Nanobody substitutions against a HicB-like antitoxin

The binder covered a patch of the HicB-like antitoxin domain-containing protein from Candidatus Curtissbacteria made up of strands bearing acidic and aromatic side chains, a loop and one face of a helix. All structures and effects on binding described here came from a computer model, and none was measured.

Target sequence: MKFVSDQYTFRVIFESDEGGYHAYVPVLVGCHTWGKTLEEVRENIREAIKSHVGSLIKDGQKVPAEIGFEGLEIFSANELQSPRA

Starting nanobody: QVQLQESGGGLVQAGGSLRLSCATSTHLSGGYFMAWFRQAPGKEREFVAVLDWSGRYTDYANSVKNRFTISRDNAKNTVYLQMNSLKPEDTAVYYCAATDGSRSAAFDGDYDNWGQGTQVTVSS

Co-folded model of the target and the binder:
């Protein structure tokens, strides 16, 4: 498998979880961590990703790639009001 | 330091079911992950399933997905692995492991605490 970029992107989901935060990477099975602060869990998940990807490469396995896009759609309160009849 | 003790292993026919138990020496709380790994003779120990302390987050190796279920019982400080539709290739020593959440939960090198293992043998 040839690399077509020197960058890799992984979506990370961060959620509040009793006294801290849980983070996981949907395309990397088992890549989960926890931290007391958002800064801590962000550092932890970055290290977990590096270790996980390193292990995949060592074992000769493919590194999963993200396909698709995420966006944010912003609405004003006026846009969300019902039209007048 | 948490101590872990597995039980429930045994001999079962293909297609059968077993439930493994992992008793913990203390209640585990926020930030801990509990996992099952297995090691067949002559092979490296491999990830099977993981569950966070809350039970809200689980993941499974593809080879066992939809056949195995990890769960816990807080009242008994016990984590379970329900194994259904067992196959001969599921034959292995199964290990329970625990780590705090500062590391990835995916690999055996990420776990600090291990049980002694319980043998599961699936006959054809």

Numbering runs sequentially along each chain, without an antibody scheme. Substitutions were always in the binder, and target residues are marked as such. The starting design served as the first lead.

1. From what the model said, tyrosine 57 to arginine with alanine 106 to glycine likely diminished binding. Tyr57, in CDR2, had hydrogen-bonded to target Glu15 and rested against target His22 and Tyr24, while Ala106, in CDR3, had shared a backbone hydrogen bond with target Gly30. The variant could not be placed reliably. Arginine could in principle pair with glutamate, but it lacks the ring that may have mattered here.

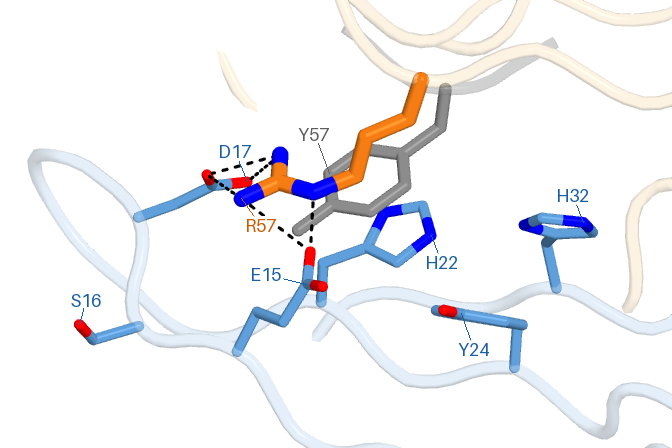
Tyrosine 57 to arginine near target Glu15, His22 and Tyr24, with the old side chain gray, the new one orange and target residues blue. Throughout, dashed lines are the polar contacts of just the one model drawn; only those that persist from model to model count as bonds in the text.

2. Glycine 30 to serine and glycine 101 to serine were assessed together, and the verdict was a predicted gain. In CDR1, Ser30 settled against target Trp34, which glycine had only grazed. In CDR3, Ser101 lost glycine's backbone hydrogen bonds to target Thr33 and Trp34, but binder Trp53 reached target Asp17 and binder Ser102 reached target Asn44. Those additions may have outweighed the loss. This became the current lead.

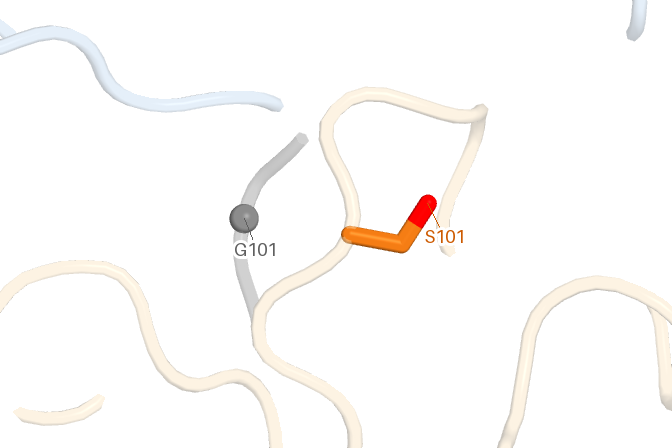
Glycine 101 to serine, with the earlier binder superimposed on the variant's pose and no target residue near enough to draw.

3. Next came tyrosine 57 to glutamate with serine 104 to methionine, and predicted binding worsened sharply. No dependable pose emerged. Glutamate would put a negative charge beside target Glu15, and methionine could not supply the hydrogen bond that Ser104, in CDR3, had made to target His52. Either could have been responsible.

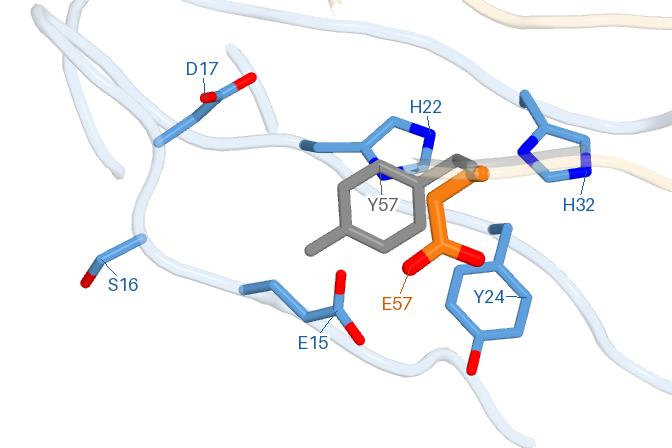
Tyrosine 57 to glutamate near target Glu15, Asp17, His22 and Tyr24.

4. Under serine 30 back to glycine, phenylalanine 33 to tyrosine, aspartate 52 to asparagine and alanine 105 to leucine, modelled affinity moved far downward. Tyr33, in CDR1, added hydrogen bonds to target His22 and Thr33. Asn52, in CDR2, replaced a like-charge encounter with target Asp17 by a hydrogen bond. However, Gly30 mostly let go of target Trp34, and Leu105, in CDR3, traded a backbone bond with target Gly30 for contact with target His32. This mixed picture did not explain so large a drop.

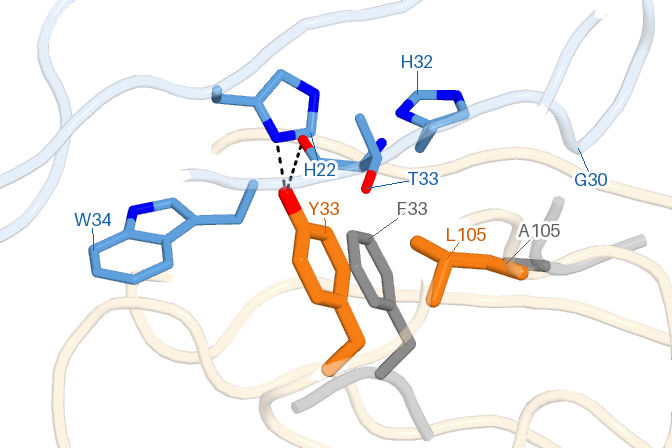
Phenylalanine 33 to tyrosine and alanine 105 to leucine with target His22, Gly30, His32, Thr33 and Trp34.

5. Aspartate 52 to arginine with phenylalanine 107 to leucine yielded a binder predicted to grip about as firmly as the current lead. Arg52 formed a salt bridge with target Asp17 and a hydrogen bond to target His22. Leu107, in CDR3, lay against target Ser51 and His52, where phenylalanine had met His52 and Ser55. Binder Ser30 left target Trp34 and binder Trp53 left target Asp17, possibly offsetting the better charge match. Neither substitution was kept.

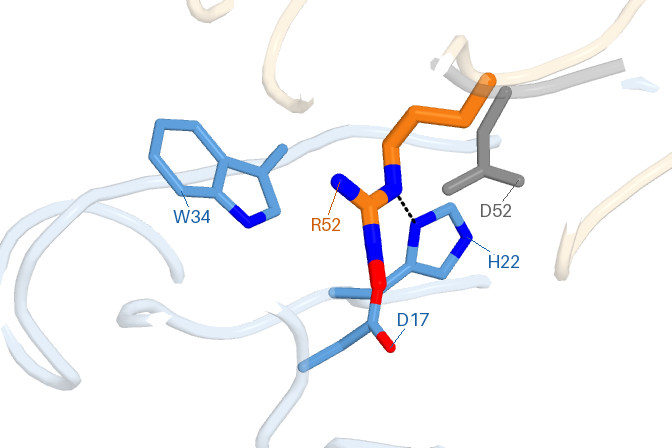
Aspartate 52 to arginine with target Asp17, His22 and Trp34.

6. With phenylalanine 33 to leucine and tyrosine 57 to serine, computed affinity was much worse. Phe33 had covered target His22, His32 and Thr33, and Tyr57 had covered target Glu15, His22 and Tyr24. The model found no convincing arrangement, perhaps because two smaller side chains could not fill the space those rings had occupied on the strands.

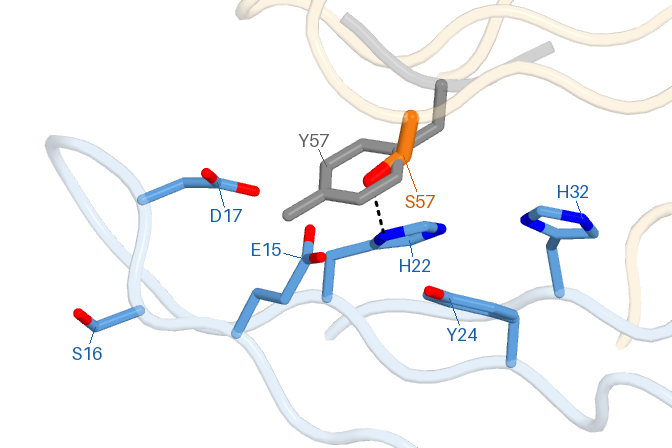
Tyrosine 57 to serine near target Glu15, His22 and Tyr24.

7. According to the model, phenylalanine 33 to tyrosine, aspartate 52 to valine, tyrosine 57 to arginine and phenylalanine 107 to asparagine likely weakened binding greatly. The pose was too uncertain to read. Valine removed the negative charge near target Asp17, but the variant also gave up the Tyr57 ring on the strands and the hydrophobic side chain against target His52 and Ser55.

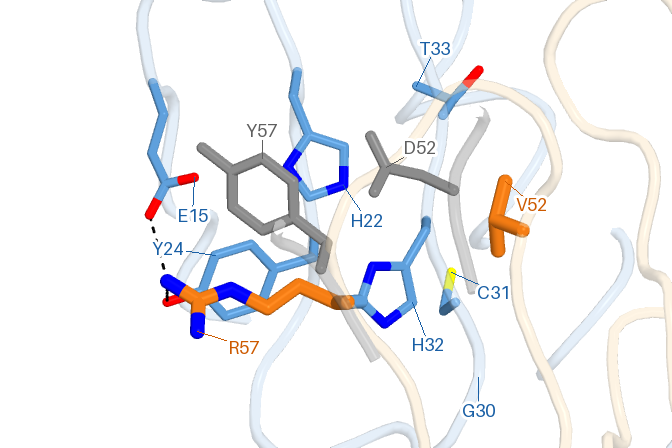
Tyrosine 57 to arginine and aspartate 52 to valine with target Glu15, His22, Tyr24 and His32.

8. Tyrosine 57 to glutamate was paired with serine 104 to threonine, and the verdict was a large predicted loss, with no trustworthy pose. Threonine retained a hydroxyl that might have reached target His52, yet the result matched variant 3. That cast suspicion on the shared glutamate beside target Glu15, although position 104 might also have tolerated neither replacement.

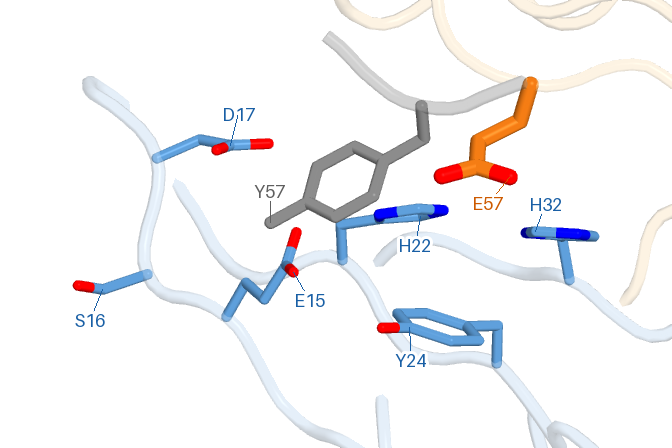
Tyrosine 57 to glutamate beside target Glu15, Asp17, His22 and Tyr24.

9. For phenylalanine 33 to tyrosine, tyrosine 57 to histidine, serine 102 to tyrosine and serine 104 to tryptophan, predicted binding fell steeply. His57 kept the hydrogen bond to target Glu15 but missed target Tyr24, and Tyr33 only brushed the strands. Tyr102 and Trp104 left the target helix for target Thr33, Trp34 and His32, while binder Ala106 lost its backbone bond with target Gly30. The bulky rings seemed to have reseated CDR3 unfavorably.

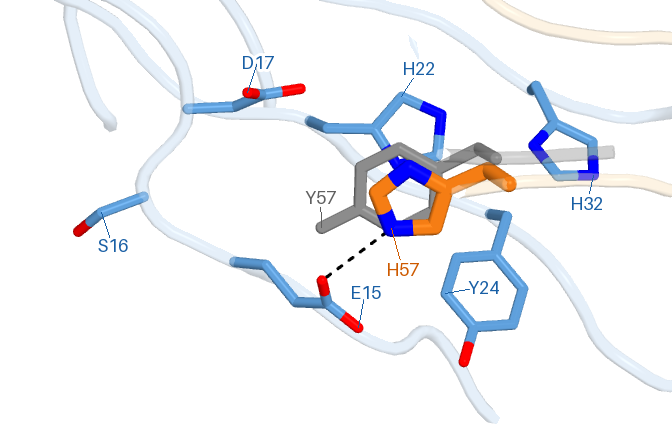
Tyrosine 57 to histidine near target Glu15, His22 and Tyr24.

10. Under glycine 31 to tyrosine, serine 102 to glycine, arginine 103 to glutamate and aspartate 110 to serine, expected affinity dropped a long way. Of these, only Ser102 had made a firm contact, with target Asn44, and the variant had no reliable placement. Glu103 might have been repelled by target Glu47, or the glycine changes might have reshaped the loops, but the old contacts offered little explanation.

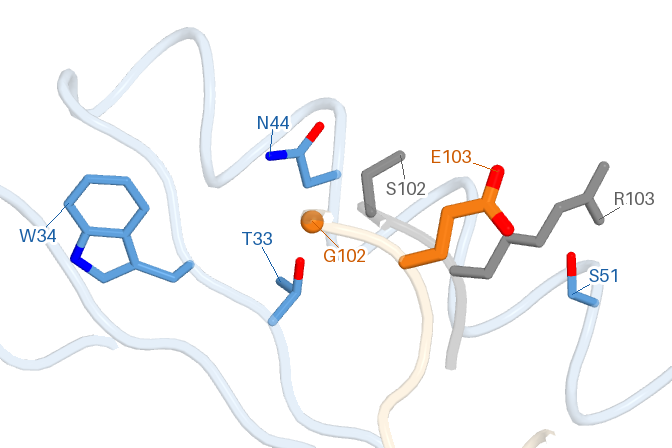
Serine 102 to glycine and arginine 103 to glutamate with target Thr33, Trp34, Asn44 and Ser51.

11. Serine 102 to arginine with alanine 105 to lysine yielded a binder predicted to grip far more firmly. Arg102 hydrogen-bonded to target Asn44, lay along target Glu47 and made a backbone bond with target Ala48. Lys105 kept the backbone bond with target Gly30 and added packing and a hydrogen bond at target His32. Binder Arg103 and Ser104 also engaged target Ser51, though Ala106 lost its backbone bond. Long side chains with polar tips plausibly helped CDR3 span helix and strand. The pair was carried forward in the current lead.

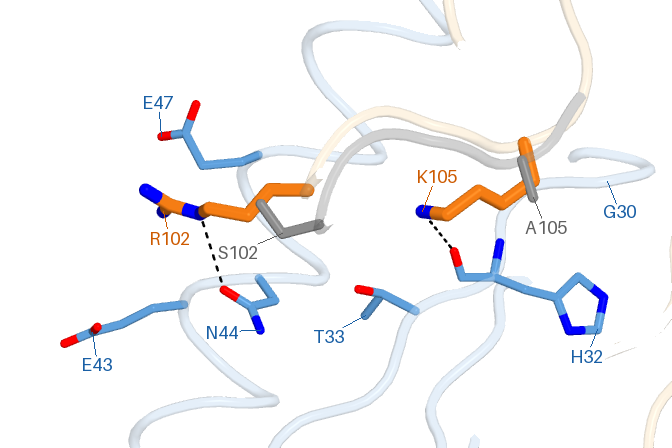
Serine 102 to arginine and alanine 105 to lysine with target Gly30, His32, Asn44 and Glu47.

12. After aspartate 52 to serine, arginine 102 to proline, lysine 105 to leucine and phenylalanine 107 to leucine, computed affinity was far lower. Pro102 touched target Thr33 in place of Asn44 and Glu47, and Leu105 still met target His32 but without the hydrogen bond. Ser52 drew back from target His22, Leu107 shifted toward target Ser51, and binder Arg103 and Ser104 lost their hold on that serine. Much of what variant 11 had added was undone, which probably explained the drop.

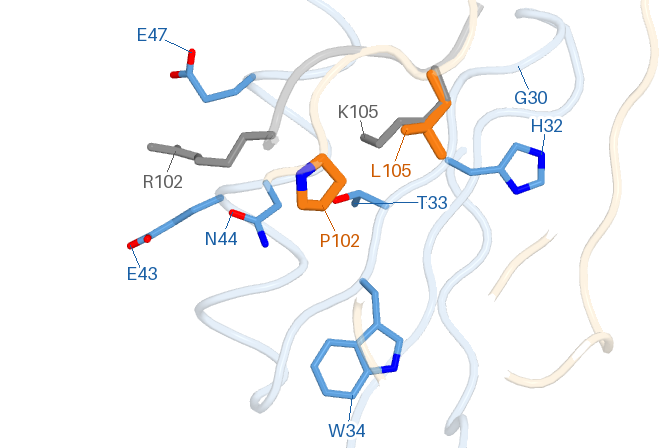
Arginine 102 to proline and lysine 105 to leucine with target Gly30, His32, Thr33, Asn44 and Glu47.

13. The model suggested that glycine 31 to valine, arginine 102 to lysine, serine 104 to leucine and alanine 106 to serine likely diminished binding severely. It settled on no clear pose. Ser104 had been hydrogen-bonded to target Gly30, Ser51 and His52, tying the target's loop to its helix, and leucine was probably too large and nonpolar for that spot. Lysine preserved the charge at 102, but its own effect could not be separated.

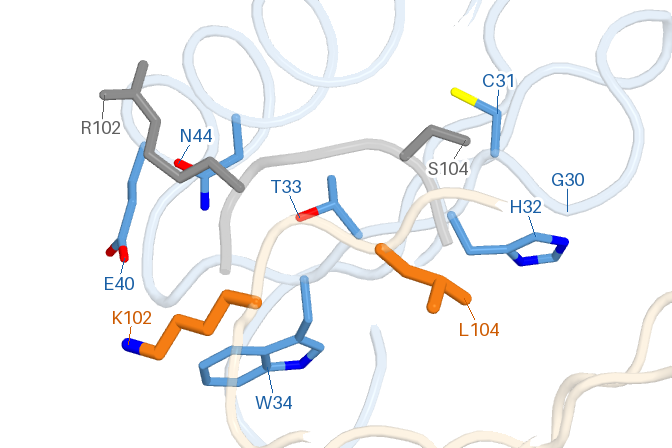
Serine 104 to leucine and arginine 102 to lysine with target Gly30, Cys31, His32 and Asn44.

14. Phenylalanine 107 to leucine was assessed with glycine 109 to serine, and the predicted verdict was neutral. Leu107 met target Ser51 and Ser55, where the ring had met His52, Ser55 and Leu56. Position 109, in CDR3, stayed clear of the target, and backbone bonds elsewhere in that loop were reshuffled. As in variant 5, leucine seemed an adequate stand-in. The current lead was unchanged.

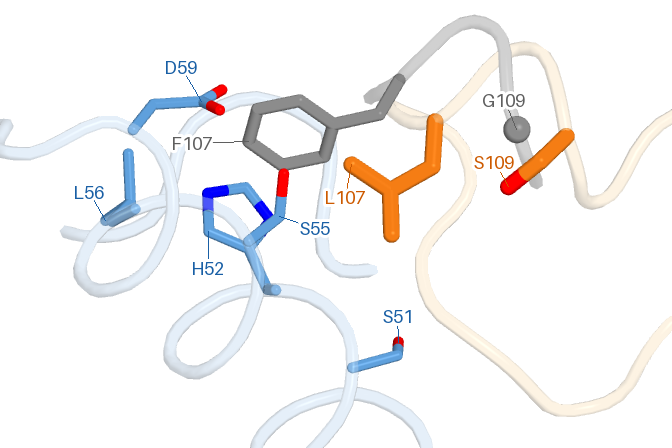
Phenylalanine 107 to leucine and glycine 109 to serine with target Ser51, His52, Ser55 and Leu56.

15. For arginine 103 to leucine, phenylalanine 107 to leucine, glycine 109 to serine and aspartate 110 to threonine, predicted binding improved. The substitutions at 107 and 109 behaved as in variant 14, which pointed to the other two. Leu103 lay against target Glu47 as well as the Ser51 that arginine had touched, while Thr110 made no lasting contact. Closer packing along the helix was a plausible cause, though removing the charge at 110 may have contributed. All four entered the current lead.

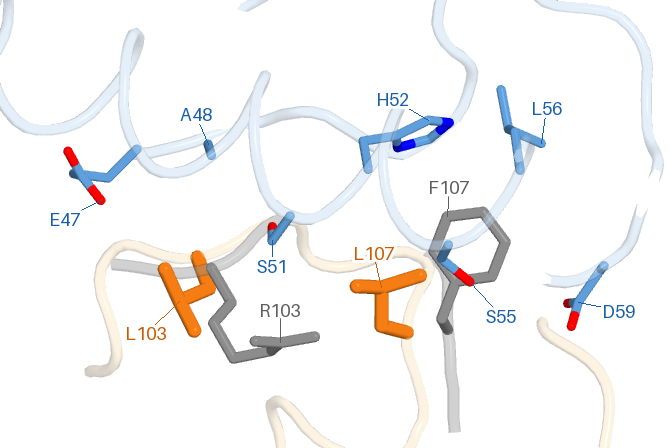
Phenylalanine 107 to leucine and arginine 103 to leucine with target Glu47, Ser51, His52 and Ser55.

16. Under aspartate 59 to lysine, arginine 102 to glycine, leucine 103 to serine and serine 104 to leucine, modelled affinity moved sharply downward. Asp59, in CDR2, had hydrogen-bonded to target Gly30 and His32, and lysine reversed its charge. The other substitutions removed side chains that had met target Asn44, Glu47, Ser51 and His52. No credible pose remained, and no single cause could be picked out.

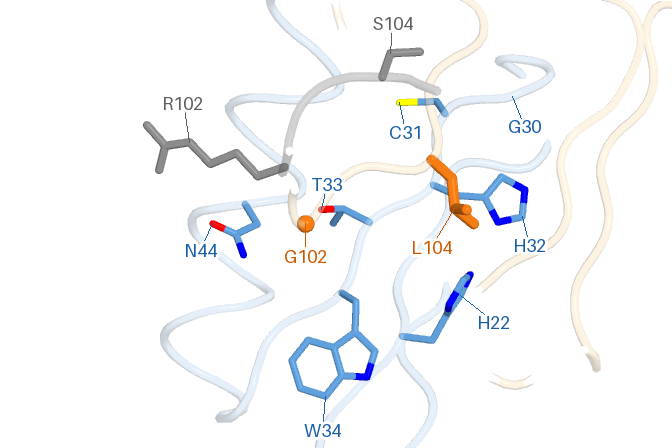
Serine 104 to leucine and arginine 102 to glycine, with the variant superimposed on the earlier pose near target Gly30, His32, Thr33 and Asn44.

17. Phenylalanine 33 to glycine, arginine 102 to tyrosine, serine 104 to alanine and leucine 107 to valine yielded a binder predicted to grip far less firmly, and its placement was uncertain. Glycine removed the ring covering target His22, His32, Thr33 and Trp34. Along the target helix, tyrosine lacked arginine's charge near Glu47, alanine lacked the hydroxyl near His52, and valine had less reach toward Ser55. These losses may have compounded.

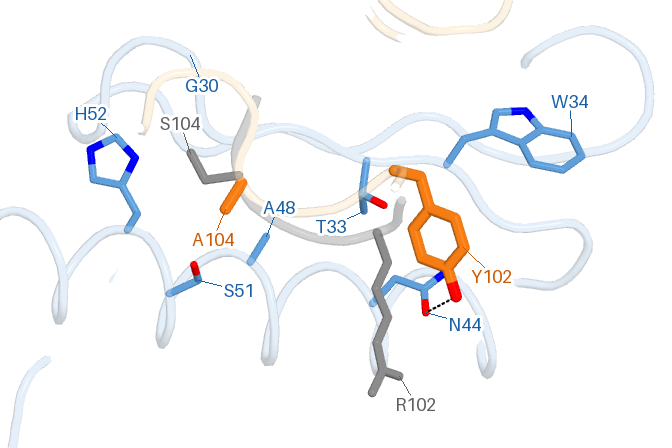
Arginine 102 to tyrosine and serine 104 to alanine with target Gly30, Asn44, Ser51 and His52.

The best design overall was variant 15, which combined its own substitutions with those of variants 2 and 11. It was predicted to bind far better than the start, with a confidently modelled interface.

Final nanobody: QVQLQESGGGLVQAGGSLRLSCATSTHLSSGYFMAWFRQAPGKEREFVAVLDWSGRYTDYANSVKNRFTISRDNAKNTVYLQMNSLKPEDTAVYYCAATDSRLSKALDSTYDNWGQGTQVTVSS

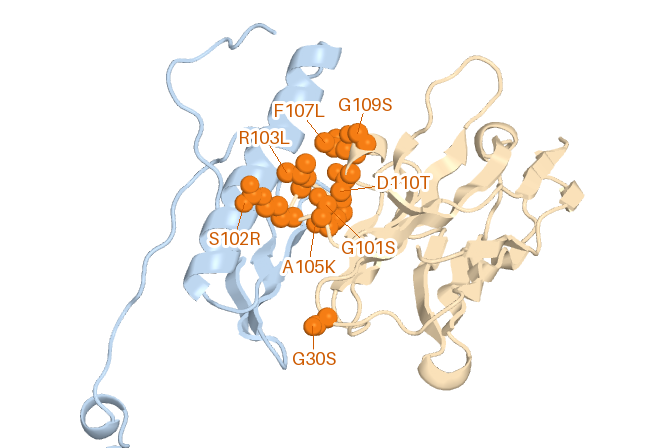
The final complex, with the target pale blue, the binder pale orange and side chains that differ from the start shown as orange spheres.

On the target's strands, the predictions favored binder Phe33 over His22, His32, Thr33 and Trp34, and binder Tyr57 over Glu15, His22 and Tyr24. Binder Ser30 touched target Trp34, and binder Arg56 paired with target Asp17. At the target loop around Gly30, the favored design used binder Asp59 and the backbones of residues 105 and 106 for hydrogen bonding, with Lys105 reaching target His32. Along the helix, the predictions favored a long, polar arginine at binder position 102 beside target Asn44 and Glu47, a small hydroxyl-bearing serine at 104 beside target His52, leucine at 103, and leucine or phenylalanine at 107.

The predictions argued against replacing binder Phe33, Tyr57 or Ser104, above all with an acid at 57 or bulk at 104, and against giving up Arg102 once it was in place. Every variant that did so fared worse, although each carried other substitutions too. Relieving the like-charge pairing of binder Asp52 with target Asp17 brought no predicted gain in any combination tried.